Scientist: The binder covers a stretch of loops, strands and helix on a bacterial polymerase nucleotidyl transferase domain-containing protein. What is that surface like?

The target is: MPVKSLNSSILKWPDKESVGNSLKKWISTIVTEHDNILQIICIGSFARDDWGPGSDIDLIIVMQDNPYPFWQRPAQWDTAMLPVPAELRIYTLEEWEKTKNKNNRFWNVILKEGIQVYPQKPGSGFNS

The starting minibinder is: DIDEDDPEYQELRRLHRLSMRLIYFIKYNSDNPKDVAIAEEIKAIAEILKKPGKLTIPILREILPILRGFVAEILQ

Modelled complex:
């Protein structure tokens, strides 16, 4: 049976509004379960308002500490309630401060498009 | 320190993102049992890709053609 549904005009994918609602619920759950989450930043197509079929959620999570190596941390988190894939980068505060000081390509993406989604108070570290 | 510029790490991240996109694309666009079975195979690959410290170049060589085959099958 051939797959002919890849005409982009008919592809089904959750819209940005419904994903945003699910993300808010997910954040509420994880900040209740983890009292050491300091900040969550959204980047990528959700943050740029460039949402469409195949878009995922890109999040930076800053925690006071974390017992796992950086590349193992995403596997420890349950994103099953989210309706699209989620890419997580989970930093300790110490690692996050080092990232800011490196002023590298990744940090420039955060400055350009990063949206703080937790805490939801404006102006916490993203205004240049 | 975290080396996000490592080319092997970047390729693993790309393959994981591709795998997850294919899984969710199938979820929303097909109820066909063949497509569901493909999604389950891709899901197993995605679980391997979550653990990049265990991946090597030989494993990547085995995974990449499989993903390309699934993409080609879905696109046809």
């Amino acid at each position: 049976m051939p797959v002919k549904s890849l005409n982009s005009s008919i592809l089904k994918w959750p819209d940005k509004e419904s994903v945003g609602n699910s993300l808010k619920k997910w954040i509420s759950t994880i900040v209740t379960e983890h009292d050491n989450i300091l900040q969550i930043i959204c980047i990528g197509s959700f943050a740029r308002d460039d949402w469409g079929p195949g878009s995922d959620i890109d999040l930076i999570i800053v925690m006071q500490d974390n017992p796992y190596p950086f590349w193992q941390r995403p596997a420890q988190w349950d994103t099953a309630m989210l309706p699209v894939p989620a890419e997580l980068r989970i930093y300790t505060l110490e690692e996050w401060e080092k990232t800011k000081n490196k002023n590298n390509r990744f940090w420039n993406v955060i400055l350009k498009e990063g949206i703080q989604v937790y805490p939801q108070k404006p102006g916490s570290g993203f205004n240049s | 320190d975290i080396d996000e510029d490592d080319p092997e790490y970047q390729e693993l991240r790309r393959l994981h993102r591709l795998s997850m996109r294919l899984i969710y694309f199938i979820k929303y666009n097909s109820d066909n049992p063949k497509d569901v079975a493909i999604a389950e195979e891709i899901k197993a690959i995605a679980e391997i890709l979550k653990k990049p410290g265990k991946l090597t170049i030989p494993i990547l060589r085995e995974i990449l053609p499989i993903l390309r085959g699934f993409v080609a099958e879905i696109l046809q």

Colleague: The target's loops present Trp13 and Pro83 to Pro85, its Asp56, Asp58 and Glu87 form an acidic patch, and a helix carries Phe70 and Trp71. All structures and binding effects here are computed predictions, not measurements. Each mutant is compared with the parent sequence, the best design so far.

Scientist: What do N32S and E73K do?

Colleague: They are predicted to be harmless. Neither binder position, in a loop and helix 3 respectively, holds a steady contact before or after. The parent sequence stays.

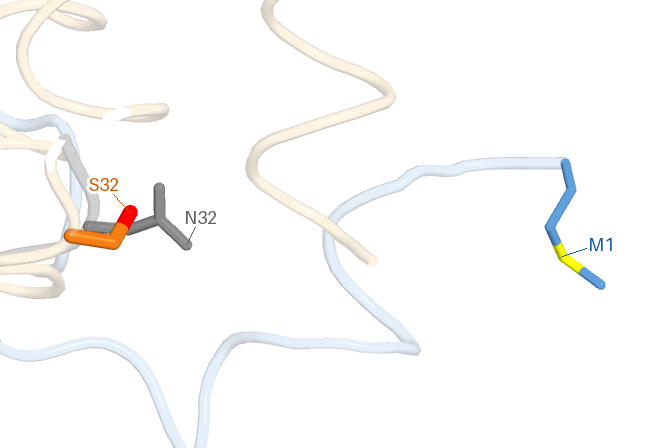
N32S near target Met1, with the old side chain gray, the new one orange and target residues blue. Throughout, dashed lines are the polar contacts of just the one model drawn; the text follows the consensus of the predictions, so the two can differ.

Scientist: And R17K with Y24F?

Colleague: Predicted binding is about the same, so neither is kept. On binder helix 1, Lys17 retains the salt bridge to target Asp58 but loses arginine's bridges to Asp56 and Glu87. Phe24, like tyrosine, rests against target Trp13, Pro83, Val84 and Pro85. Binder Ile2 gains contacts with target Glu95 and Lys102.

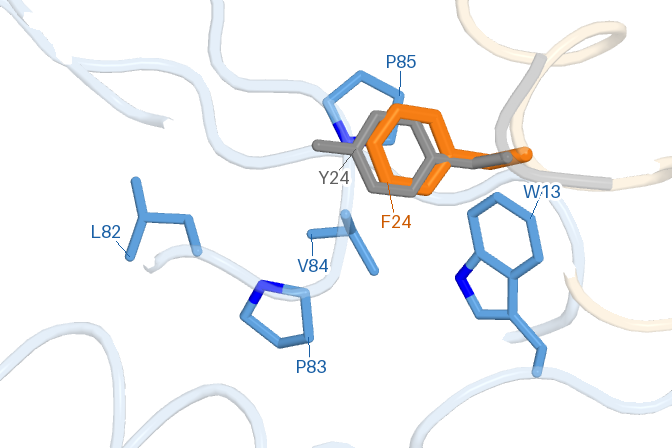
Y24F beside target Trp13 and Leu82 to Pro85.

Scientist: What about E4M and K50R?

Colleague: This pair is predicted to be harmless, and is left behind. Binder Met4 still touches target Phe70 and trades a hydrogen bond to Tyr91 for packing. Binder Arg50 hydrogen-bonds to the backbone of target Ala75, which lysine only grazes. Gains and losses may cancel.

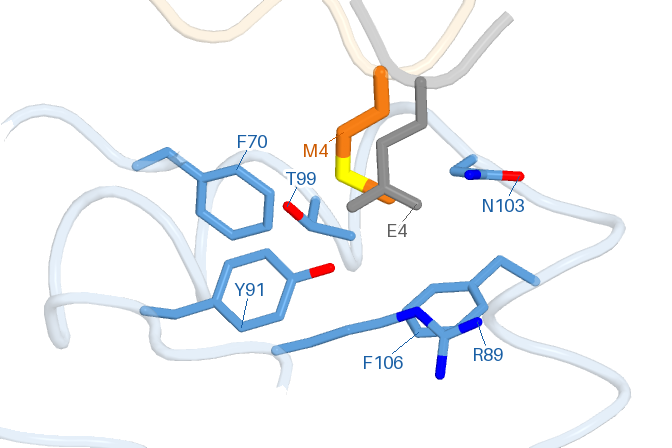
E4M among target residues including Phe70, Arg89 and Tyr91.

Scientist: How does I2F with F25I fare?

Colleague: It is predicted to improve binding, and becomes the parent sequence. In the binder's opening loop, Phe2 meets target Phe70 and Trp71 as isoleucine does, and a ring may suit those aromatic neighbors better. On helix 1, Ile25 only brushes target Trp13, whereas phenylalanine lies against both Leu6 and Trp13. Neither change can be credited alone.

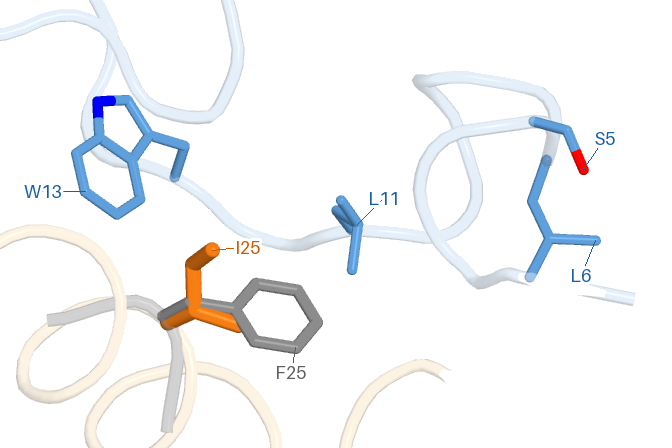
F25I near target Ser5, Leu6, Leu11 and Trp13.

Scientist: What happens with Y24R and Y28E?

Colleague: They are predicted to impair binding severely. In the parent sequence both tyrosines contact target Trp13, and Tyr28 also reaches target Lys12, Pro14 and the Pro83 backbone. The mutant cannot be placed reliably, but charges probably suit this largely nonpolar patch poorly.

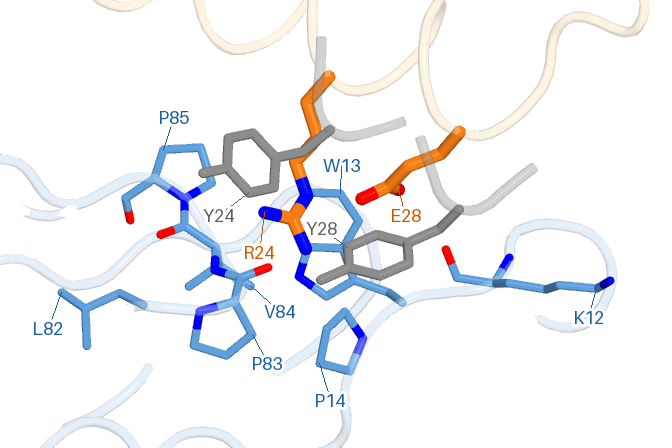
Y24R and Y28E laid onto the parent sequence's pose, by target Lys12 to Pro14 and Leu82 to Pro85.

Scientist: And R17F plus I74Y?

Colleague: That mutant is predicted to diminish binding. Binder Phe17 touches target Asp56 but cannot replace arginine's salt bridges to Asp56 and Asp58, a likely cost. Binder position 74 loses a faint touch on target Val3. The pose shifts, and binder Glu4 loses its bridge to target Arg89.

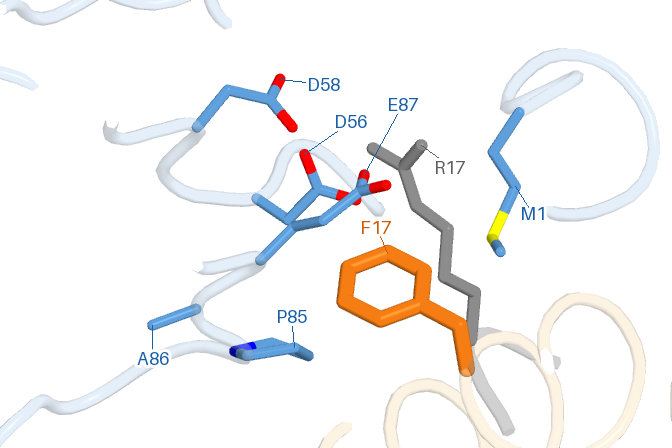
R17F with target residues including Asp56, Asp58 and Glu87.

Scientist: What of R13D with Y24L?

Colleague: The pair is predicted to be very harmful. Binder Arg13 forms a salt bridge with target Glu87, whereas aspartate puts a like charge there. Binder Leu24 loses target Pro83, and binder Tyr9 leaves target Phe70 and Trp71. Repulsion and thinner packing may both contribute.

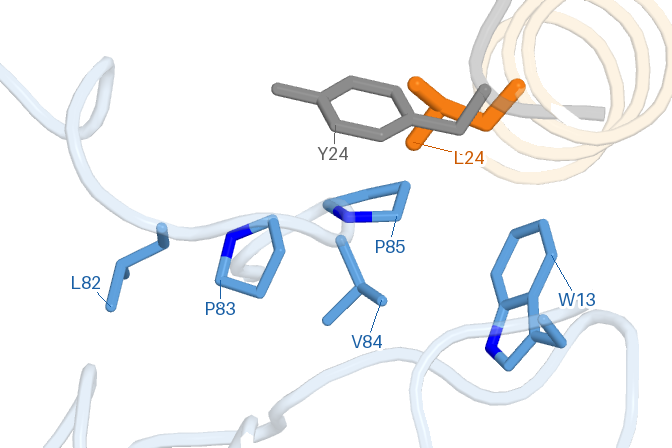
Y24L beside target Trp13 and Leu82 to Pro85.

Scientist: How about N29L and L75F?

Colleague: They are predicted to diminish binding sharply, with no dependable pose. The binder's loop residue Asn29 sits against target Leu11 and Lys12 and hydrogen-bonds to the Lys12 backbone, which a leucine side chain cannot do. Binder Leu75 only skims target Val3, so I suspect the lost asparagine more.

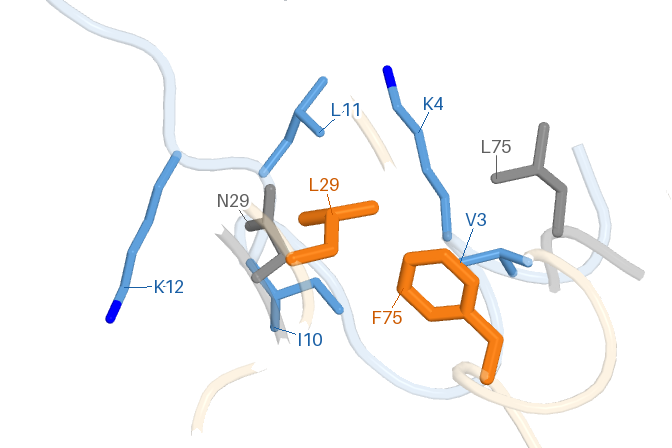
N29L and L75F near target Val3, Lys4 and Ile10 to Lys12.

Scientist: And Y24K with N29I?

Colleague: These are predicted to be very harmful too. The mutant's placement is uncertain, but lysine removes the binder's ring from target Trp13, and isoleucine lacks the amide that bonds to target Lys12. Either could explain it.

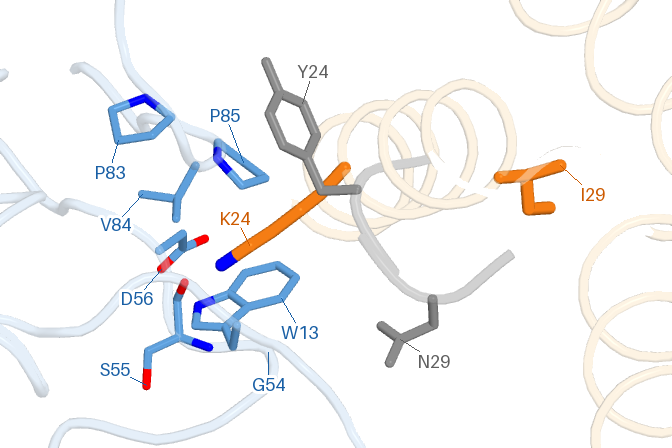
Y24K and N29I laid onto the parent sequence's pose, with target Trp13, Gly54 to Asp56 and Pro83 to Pro85.

Scientist: What if N29L comes with F2Y?

Colleague: The combination is predicted to impair binding greatly, again without a trustworthy pose. Binder position 2 adds a hydroxyl where phenylalanine meets target Phe70 and Trp71. Repeated losses on replacing binder Asn29 point toward its hydrogen bond, though it never changes alone.

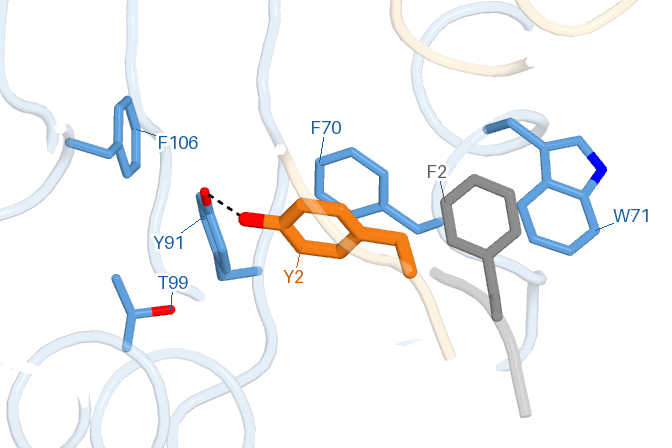
F2Y among target residues including Phe70, Trp71 and Tyr91.

Scientist: What do Y24D and L75E do?

Colleague: They are predicted to be strongly harmful. The binder shifts, and its Asp24 keeps target Trp13 but loses Pro83, Val84 and Pro85. A short acid probably cannot cover that patch. Binder Glu75 has no stable contact, and binder Arg13 stops leaning on target Arg89.

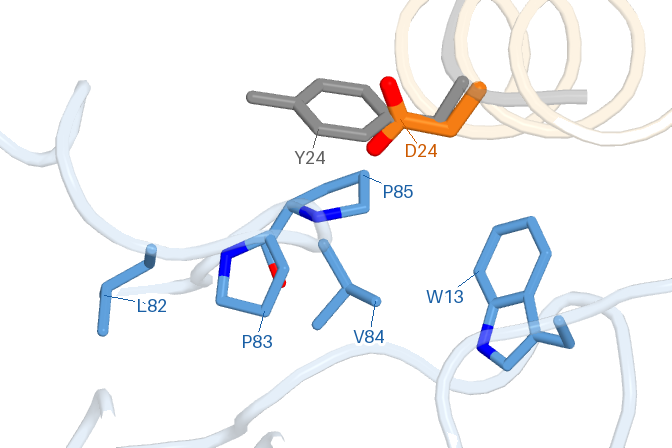
Y24D beside target Trp13 and Leu82 to Pro85.

Scientist: And F2W together with M20P?

Colleague: This mutant is predicted to diminish binding greatly. In a shifted pose, binder Trp2 leaves target Phe70 and Trp71, and binder Glu4 loses target Phe70, Arg89 and Tyr91. Binder Pro20 still touches target Pro85, but proline lacks a backbone amide hydrogen and may distort helix 1.

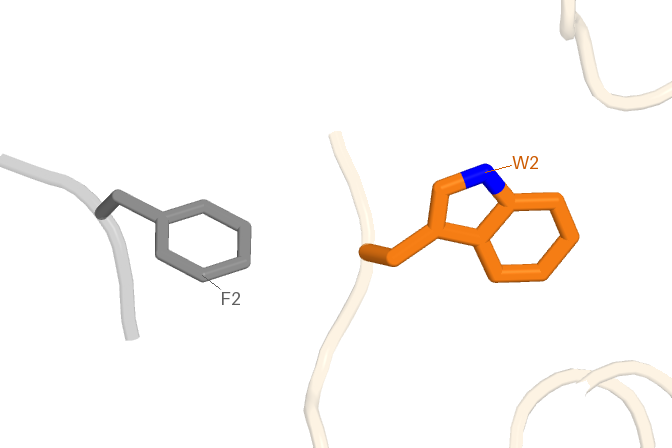
F2W, with the old binder laid onto the new pose and no target residue close enough to draw.

Scientist: How do E4K and Y28P fare?

Colleague: They are predicted to impair binding severely, and no reliable pose emerges. E4K reverses a charge that pairs with target Arg89. Y28P removes the ring lying on target Lys12, Trp13 and Pro14, along with its hydrogen bond to Pro83. Both are plausible causes.

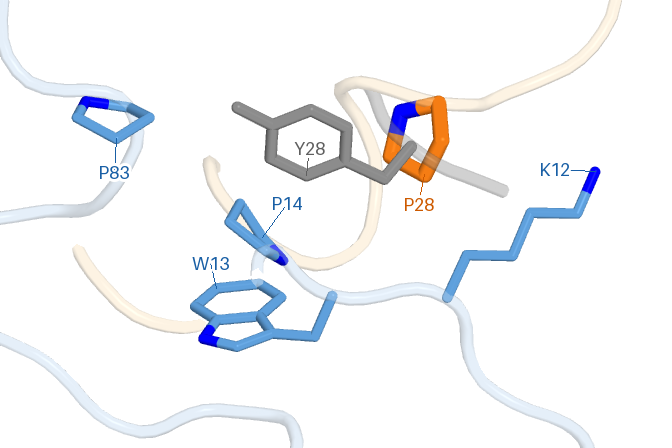
Y28P laid onto the parent sequence's pose, by target Lys12, Trp13, Pro14 and Pro83.

Scientist: What about Y24F with A44P?

Colleague: This pair is predicted to boost binding, and both join the parent sequence. Binder Phe24 keeps tyrosine's partners, suggesting the hydroxyl is dispensable. Position 44, in helix 2, has no steady contact either way. Binder Ile25 settles against target Trp13 and binder Leu75 against target Leu11, while binder Arg13 loses its packing with target Arg89. Since Y24F with R17K is neutral, proline may help by adjusting the helices, but nothing isolates it.

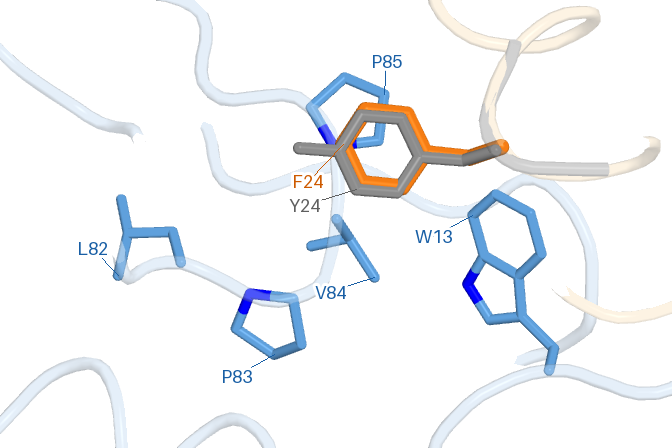
Y24F with target Trp13 and Leu82 to Pro85.

Scientist: And F2L with Y28V?

Colleague: They are predicted to be very harmful. Binder Leu2 no longer holds target Phe70 and Trp71. Binder Val28 reaches only target Lys12, losing Trp13, Pro14 and the Pro83 hydrogen bond. Both side chains seem too small to replace the rings.

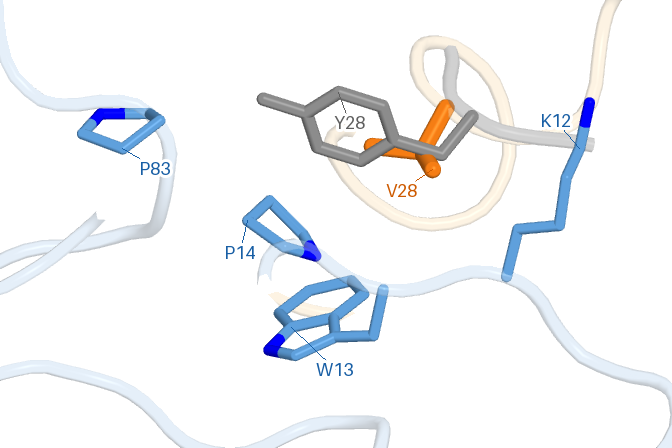
Y28V near target Lys12, Trp13, Pro14 and Pro83.

Scientist: What comes of H16K and E47K?

Colleague: They are predicted to be harmless, and neither is adopted. These positions on binder helices 1 and 2 make no lasting contact before or after, so the added positive charge apparently finds no target partner.

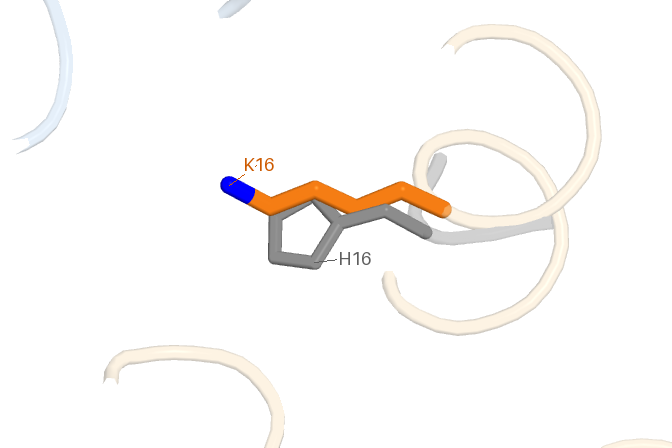
H16K, with no target residue close enough to draw.

Scientist: And H16K with K50R?

Colleague: Binding is predicted to be essentially unchanged, so the parent sequence stands. Binder Lys16 stays out of contact, and Arg50 merely grazes target Ala75. Binder Arg17 gains a bridge to target Glu87 without evident benefit.

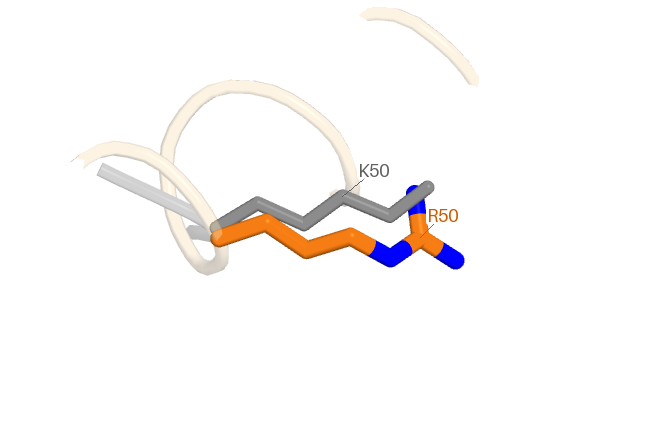
K50R, with no target residue near enough to show.

Scientist: What do R13Q and R17G do?

Colleague: They are predicted to diminish binding steeply. The binder loses Arg13's bridge to target Glu87 and Arg17's bridges to target Asp56 and Asp58, and both replacements hardly reach Glu87. The acidic patch probably needs positive partners, and glycine may also loosen the helix.

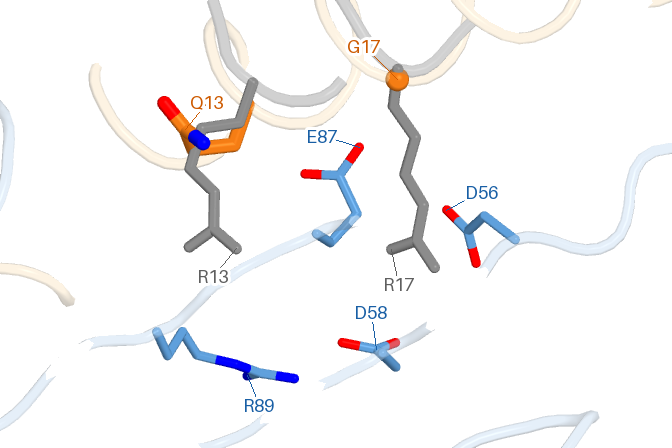
R13Q and R17G by target Asp56, Asp58, Glu87 and Arg89.

Scientist: How about F2Y and Y28Q?

Colleague: The mutant is predicted to impair binding greatly. Binder Tyr2 makes no steady contact, and binder Glu4 moves from target Phe70 to Phe106. Binder Gln28 keeps target Pro14 and the Pro83 hydrogen bond but loses Lys12 and Trp13. That bond may be insufficient without the ring, though F2Y could share the blame.

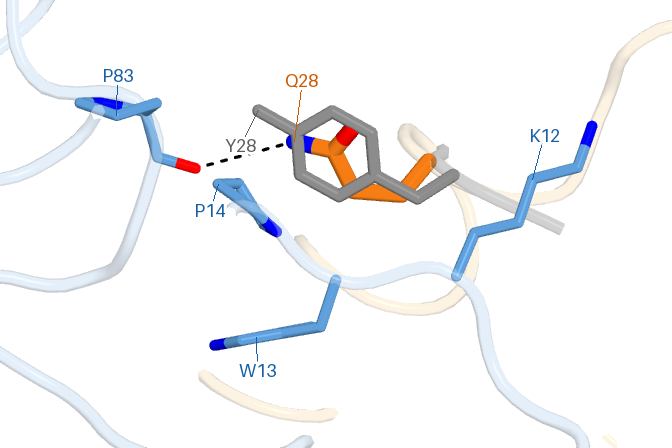
Y28Q near target Lys12, Trp13, Pro14 and Pro83.

Scientist: Which design is best overall?

Colleague: The one carrying I2F, Y24F, F25I and A44P. Together these are predicted to improve binding greatly over the start, with a confidently modelled interface.

Its sequence is: DFDEDDPEYQELRRLHRLSMRLIFIIKYNSDNPKDVAIAEEIKPIAEILKKPGKLTIPILREILPILRGFVAEILQ

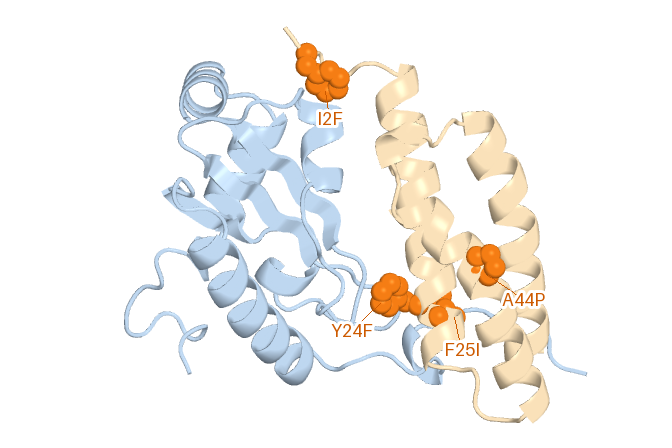
The final complex, with the target pale blue, the binder pale orange and side chains that differ from the start as orange spheres.

Scientist: So what does this target want from a binder?

Colleague: The predictions favor aromatic rings around target Trp13 and the nearby prolines: phenylalanine or tyrosine at binder position 24, and tyrosine at 28. They favor binder Asn29 for the target's Lys12 backbone, and binder Phe2 against target Phe70 and Trp71. The acidic patch suits arginines at binder positions 13 and 17, with lysine apparently tolerated at 17.

Because the changes come in pairs, each preference is an inference. Still, the predictions argue against charged or smaller residues at binder positions 24 and 28, nonpolar replacements at 29, losing the positive charges at 13 and 17, swapping Phe2 for leucine, tyrosine or tryptophan, and putting proline in helix 1.